Editing a nanobody against a Bdellovibrio STAS domain protein

An exposed β-strand poses a particular chemical problem. Its backbone amides and carbonyls are already satisfied by water, so a binder has to replace that water with well-aligned hydrogen bonds while also accommodating the side chains on either side. Our target, a STAS domain-containing protein from Bdellovibrio, offered such a strand amid a mixture of acidic, polar and hydrophobic residues.

The target sequence: MSVKVDHVILKDQNLARVSLAGLLENDEKALTELAIPAALDLHLHLEQLRGINSLGVRAFVNWSSKLKNPKIMIHDAPKAFVDQINMVDGFLPPQTRMRSFFVPYYSEATGEETQVQFTIGINFYLYEGQWKFSFPEVHDSRGNLMSVDIQPERYFRFLNKMK

The starting nanobody: QVQLVESGGGSVQAGGSLRLSCAASGYTASDYPTGWFRQAPGKEREGVAALYPKAGKTYYADSVKGRFTVSLDNAKNTVYLQMNSLKPEDTALYYCAALLRSSGGSRSGIEKLYWGQGTQVTVSA

In silico complex, binder last:
Amino acid sequence: MSVKVDHVILKDQNLARVSLAGLLENDEKALTELAIPAALDLHLHLEQLRGINSLGVRAFVNWSSKLKNPKIMIHDAPKAFVDQINMVDGFLPPQTRMRSFFVPYYSEATGEETQVQFTIGINFYLYEGQWKFSFPEVHDSRGNLMSVDIQPERYFRFLNKMK
Amino acid sequence: QVQLVESGGGSVQAGGSLRLSCAASGYTASDYPTGWFRQAPGKEREGVAALYPKAGKTYYADSVKGRFTVSLDNAKNTVYLQMNSLKPEDTALYYCAALLRSSGGSRSGIEKLYWGQGTQVTVSA
Repeated sequence: MSVKVDHVILKDQNLARVSLAGLLENDEKALTELAIPAALDLHLHLEQLRGINSLGVRAFVNWSSKLKNPKIMIHDAPKAFVDQINMVDGFLPPQTRMRSFFVPYYSEATGEETQVQFTIGINFYLYEGQWKFSFPEVHDSRGNLMSVDIQPERYFRFLNKMK
Repeated sequence: QVQLVESGGGSVQAGGSLRLSCAASGYTASDYPTGWFRQAPGKEREGVAALYPKAGKTYYADSVKGRFTVSLDNAKNTVYLQMNSLKPEDTALYYCAALLRSSGGSRSGIEKLYWGQGTQVTVSA
């Protein structure tokens, strides 16, 4: 039911890594009780995050709005998390940047779905102040080309907050 | 098990050339995209080049376009990055990564990058 939260201090890299797994709900206490030094960069790893409900959004904002870490880097944000960034002003502090996130793809031919990691500098990057995108070609189990399962102009809007 | 091992880094004067190798094991390199990335001191890791073998396509960062070439040797299961006309700003730790499927036969899966350890490139003025 509750989110699983783990953290590790990587002193050699001057960073703290926080991993969230499961469903983020009324879990503010689990987040606020993390002993994360404010002097370190903070890296959030979200690959195992399956979802976030309205209580989870409040819990996350309450925690994240108080973060004083000089840089916050998001890794492997799932669609559910990206949707919250797009919908909720102030969901993330202003020092936050996106390293990677998932874009869902689907096959019209087979109904297959996959989550494809988009990574800064490869799949999305700034060129002359504008975000540019490179969509990887992904094939289903039958060899058919899969299509993105999002509206790019809506789904990628959050990146304009992270220039 | 999946493993990527970079080699071929070193020191070179500006204008020189190096060829990096990304030796892949545990998967067939011609089945999946491979990217080259770099991280300079004090900077974030950035993409440099990508090879999509099934589509026959390559992509390059604007800063390296025309100077760097990515290629694949199927027999050696190795992806190369040929770096010509090197500049001091190309100095960085270079990584290869492959976009691999991590699910074991489910109807939905995850495709993500699997990384090598990196090889240092230093370009002196």

Residues are numbered sequentially along each chain, without an antibody numbering scheme. All structures here were computed, and the effect of each edit was inferred from the predicted interface, never measured.

At the start, the binder's CDR3 ran alongside target residues E113 to Q117, pairing backbone to backbone through G109 and E111. CDR2 met the target's P136 and E137, and framework residue F37 rested on its I122. Each mutant was compared with the template, the best design up to that point. Edited residues always belong to the binder, and the partners named for them to the target.

1. The first mutant, L99A/S106G/S108T/E111I, altered CDR3. L99 had rested on P136, S106 had no stable partner, S108 touched E113, and E111 paired with the backbone of Q115 and Q117 while lying against V116. Predicted binding was stronger, and this became the template. I111 kept the pairing and added V138, T108 hydrogen-bonded to E113 and touched T114 and Q115, and A99 let go of P136. Isoleucine plausibly suited the target's valines better than a carboxylate had, though no edit could be credited separately.

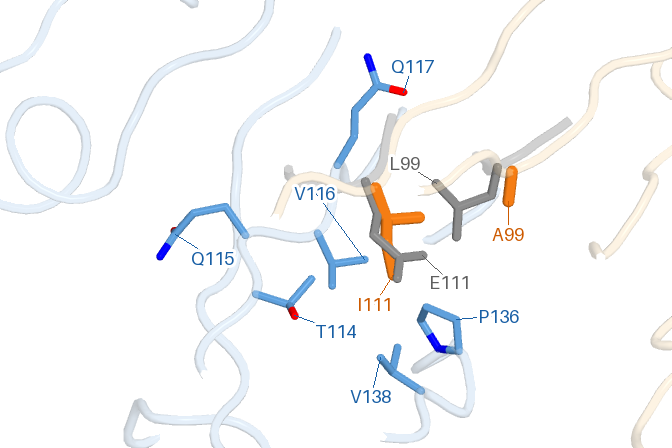
E111I and L99A near V116, V138 and P136, with old side chains gray, new ones orange and target residues blue. These views use one predicted model apiece and draw its polar contacts as dashes; the discussion ignores those that don't recur across predictions.

2. R107H/I110L/I111V/L113N stayed in CDR3. R107 now had no lasting contact, I110 lay on F102, I111 covered V116 and V138, and the backbone of L113 bonded to Q117. Predicted affinity was far lower. No reliable binding pose emerged, so the contacts offered no explanation, although the edits at 110 and 111 were chemically conservative.

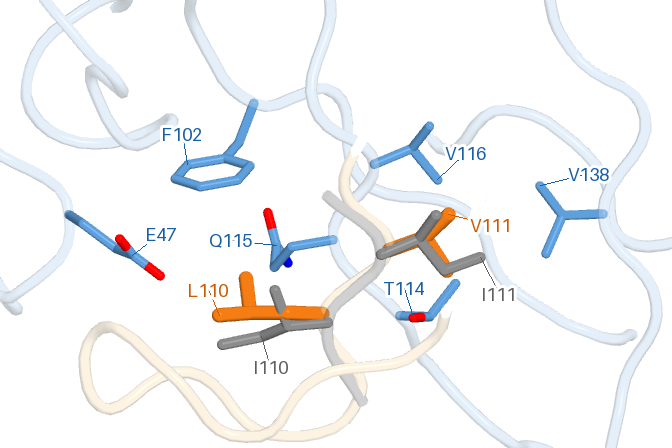
I111V and I110L near the target's F102, V116 and V138.

3. T108E/L113K put a charge at each end of the paired segment, where T108 had hydrogen-bonded to E113 and L113 had held Q117 through its backbone. The pair was computed to be highly unfavorable, and the complex could not be placed with confidence. Repulsion between the new glutamate and the target's E113 was one possible cause.

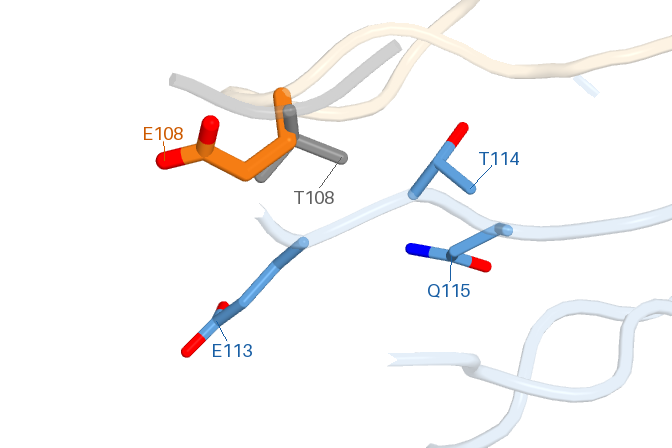
T108E beside the target's E113, T114 and Q115.

4. A55Q lengthened a CDR2 residue that had made no persistent contact. The modelled interaction got stronger, and the edit was carried forward. Q55 reached H139, suggesting that a longer, neutral polar side chain could use surface beyond the reach of alanine.

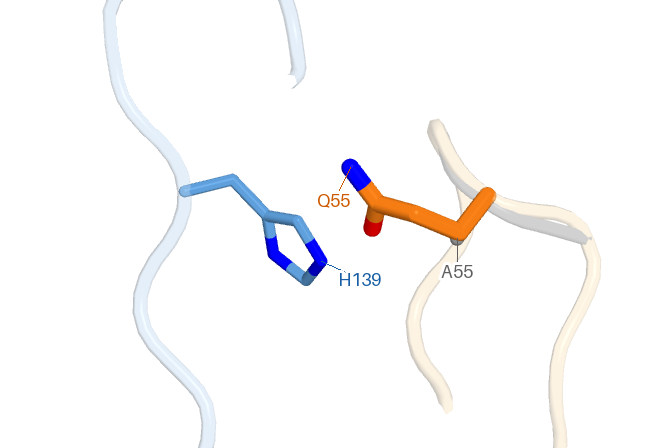
A55Q near the target's H139, with the old binder laid onto the new pose.

5. I110D replaced the CDR3 isoleucine that lay against F102. This edit was predicted to impair binding severely. D110 still touched F102, and Q115 too, but the neighboring binder residue G109 lost its backbone bonds to E113 and Q115. Aspartate is a poor strand former and is costly to desolvate against an aromatic ring, so it probably loosened the pairing.

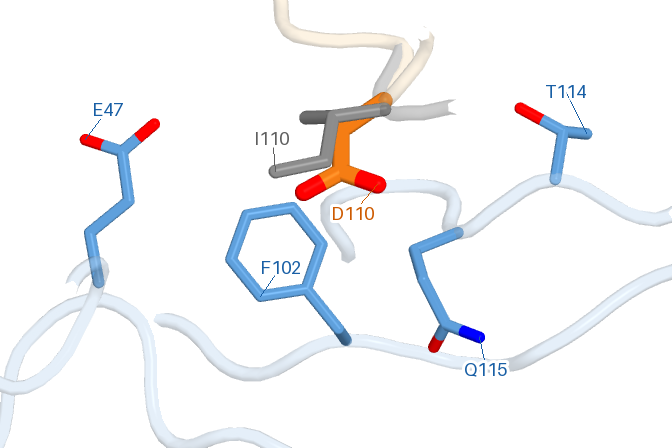
I110D near the target's F102 and Q115.

6. T108V/G109T/I110E/I111P rewrote the center of the paired segment. T108 had touched T114 and Q115, I110 had met F102, and G109 and I111 had supplied backbone bonds from E113 to Q117. Predicted binding was much weaker, with no dependable pose. Proline lacks the amide hydrogen needed for pairing, which made it a suspect, as was another acid at 110.

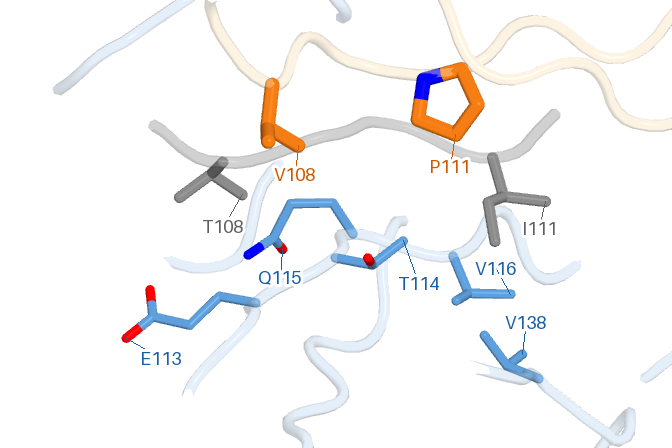
I111P and T108V near the target's E113 to V116 and V138, with the mutant laid onto the earlier pose.

7. Y32H/T34S/Y52N/I111V spanned all three CDRs. Y32 and T34 had no regular partners, Y52 leaned on E137, and I111 covered V116 and V138. Predicted affinity was lower. V111 kept the pairing and V116 but no longer reached V138, N52 fell out of contact, and the binder's Y59 lost its hydrogen bond to E137. The smaller side chains seemed to leave the interface less well filled.

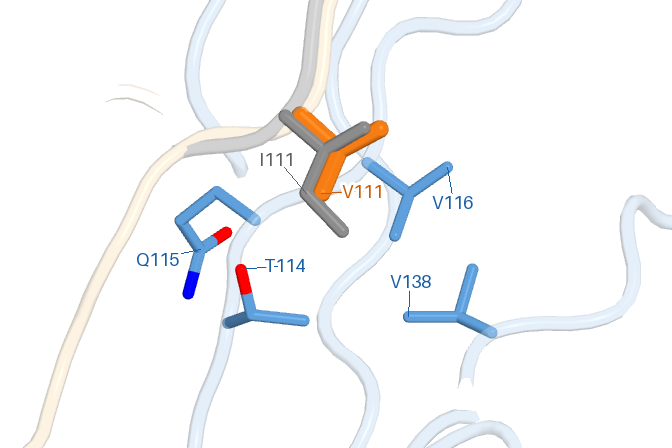
I111V near the target's V116 and V138.

8. Y52Q/Q55K/I111T/L113Y changed the CDR2 residues touching E137 and H139, along with the CDR3 residues on the valines and Q117. The modelled interaction got much weaker. The binder shifted, with Q52 meeting H139, K55 reaching R142 and G143, T111 bonding to T114, and Y113 touching P136. These gains apparently did not repay the loss of T111's reach to V138, of framework contact with I122, and of the bonds from the binder's K57 and Y59 to E137.

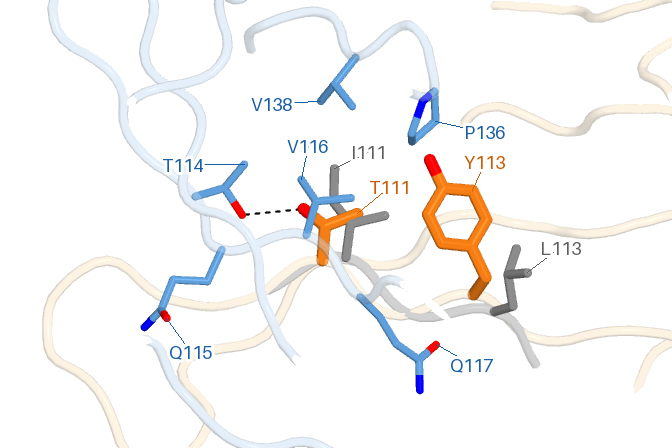
I111T and L113Y near the target's T114, V116, P136 and V138.

9. L113K was then tried alone, at a residue whose backbone bonded to Q117. Predicted binding was essentially unchanged, and the template stayed. K113 kept that bond and added others to Q117, T119 and N123, perhaps only repaying the cost of desolvating it. This pointed to T108E as the likelier problem in mutant 3, although the template had since gained Q55.

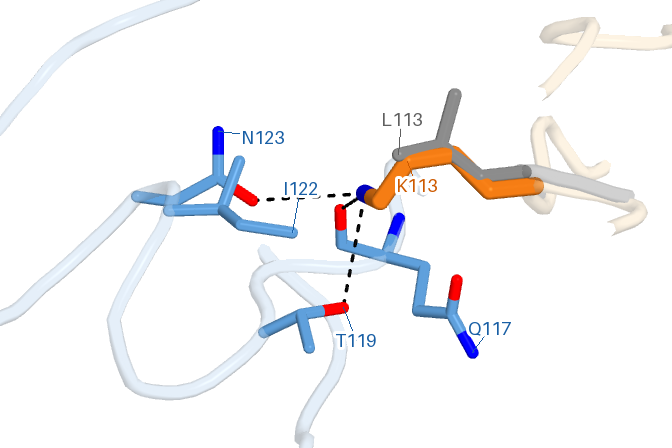
L113K near the target's Q117, T119 and N123.

10. Y32H/A99L changed a CDR1 and a CDR3 residue, neither in steady contact, and restored the original leucine. The pair was predicted to improve binding greatly and gave the new template. L99 again rested on P136, while H32 found no partner. The pose shifted, bringing the binder's F37 onto G121, A50 onto I122, and Y52 into hydrogen bonds with N123 and the backbone of I122 and S134. Its Q55 left H139, and K57 and Y59 released E137. Leucine covering the proline ring was the more direct explanation, but an indirect role for H32 remained possible.

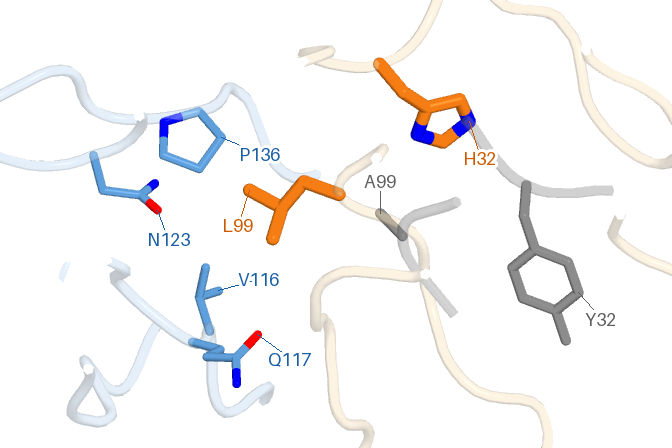
A99L and Y32H, shown with the target's V116, Q117, N123 and P136.

11. Y52T/R101S/G109N/K112P came next. Y52 had been nestled among I122, N123, S134 and P136, R101 had bonded to T114 and the backbone of H139, G109 had paired with the strand, and K112 had touched Q117. The combination was computed to be strongly unfavorable, and no credible pose was found. Shortening two hydrogen-bonding side chains or placing proline beside the paired segment could each have contributed.

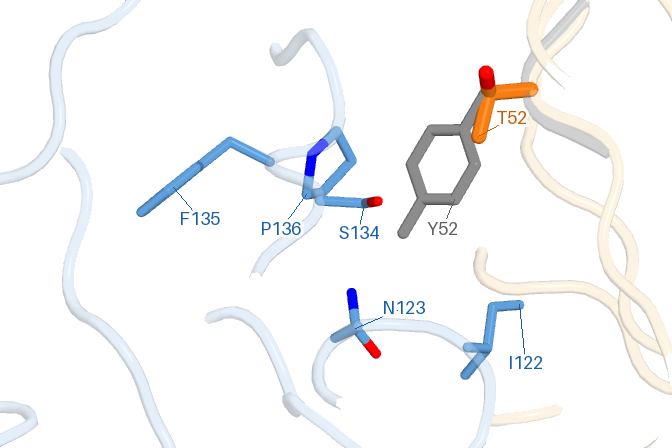
Y52T near the target's I122, N123, S134 and P136, with the mutant laid onto the earlier pose.

12. I111H replaced only the isoleucine sitting on T114, V116 and V138. Predicted affinity fell sharply. H111 retained those neighbors and the pairing, and even hydrogen-bonded to T114, while farther away the binder's F37 left G121 and Y52 lost its bond to the I122 backbone. The local contacts did not explain so large a drop, but a flat, polar ring may have fitted the valines poorly.

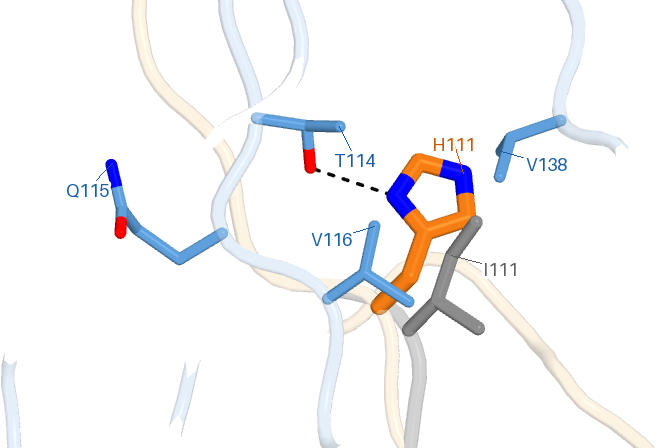
I111H among the target's T114, V116 and V138.

13. Y52Q/G109S/I110K/I111W altered the tyrosine between I122 and P136, the strand-pairing glycine, an isoleucine now only grazing F102, T114 and Q115, and the isoleucine on the valines. The modelled interaction became far weaker. K110 formed a salt bridge with E47 and W111 kept the old contacts, but S109 no longer paired with E113, and Q52 traded I122, N123 and S134 for backbone bonds to F135 and E137. The new polar contacts seemingly could not replace the original fit.

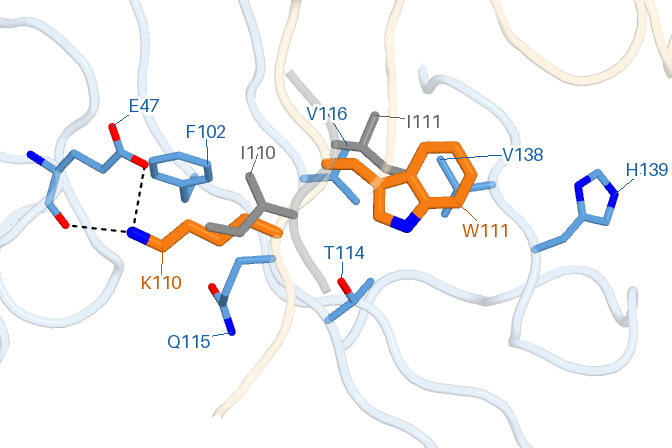
I111W and I110K near the target's E47, F102, V116 and V138.

14. Y59W/R101Y/R107K/G109E changed Y59, which lay on G121 and Y125, R101, which bonded to T114 and H139, R107, which brushed E113, and G109, which paired with E113 and Q115. Predicted binding was much weaker. W59 kept its partners, but Y101 and K107 had none, and E109 touched T114 while pairing only with Q115. Losing the bonds from R101 and crowding the glycine position were both plausible causes.

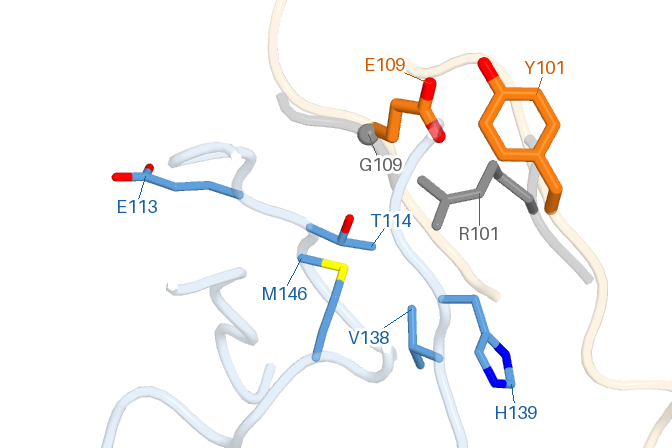
G109E and R101Y near the target's E113, T114 and H139.

15. Y52F/L99F/R101G/G109L removed the hydroxyl of Y52 near N123 and S134, enlarged L99 on P136, stripped the arginine that reached T114 and H139, and added bulk at the paired glycine. These edits were predicted to impair binding heavily. With the pose uncertain, lost hydrogen bonds and crowding could not be told apart.

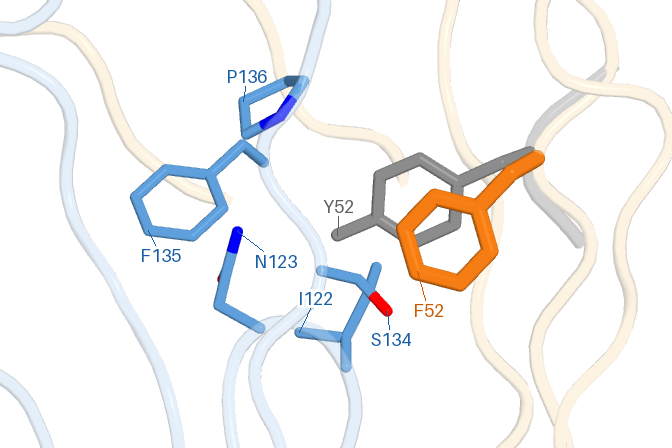
Y52F near the target's I122, N123, S134 and P136, with the mutant laid onto the earlier pose.

The best design overall was mutant 10, which carried Y32H/A55Q/S106G/S108T/E111I relative to the start. Its interface was modelled with confidence, and its predicted binding was far stronger than that of the starting nanobody.

Its sequence: QVQLVESGGGSVQAGGSLRLSCAASGYTASDHPTGWFRQAPGKEREGVAALYPKQGKTYYADSVKGRFTVSLDNAKNTVYLQMNSLKPEDTALYYCAALLRSSGGGRTGIIKLYWGQGTQVTVSA

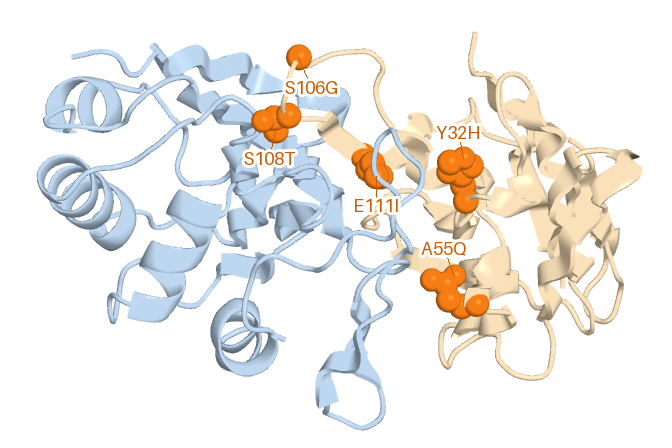
The final complex, with the target pale blue, the binder pale orange and side chains that differ from the start as orange spheres.

The predictions favored, above all, a CDR3 that paired with the target's E113 to Q117 backbone, with glycine at binder position 109, isoleucine at 110, and isoleucine at 111 covering V116 and V138. Around that strand they favored a binder with L99 on P136, R101 reaching T114 and H139, Y52 packing and hydrogen bonding near I122, N123 and S134, and glutamine at 55. The binder's F37, A50 and Y59 covered the target's G121, I122 and Y125, while position 113 accepted leucine or lysine. The support for G109, R101, Y52 and L99 came only from combined edits.

The clearest things to avoid were aspartate at 110 and histidine at 111, with weaker evidence against an acid at 108, any side chain at 109, and proline in or beside the paired segment. Extra polar contacts did not raise predicted affinity when they came at the expense of backbone pairing or hydrophobic fit.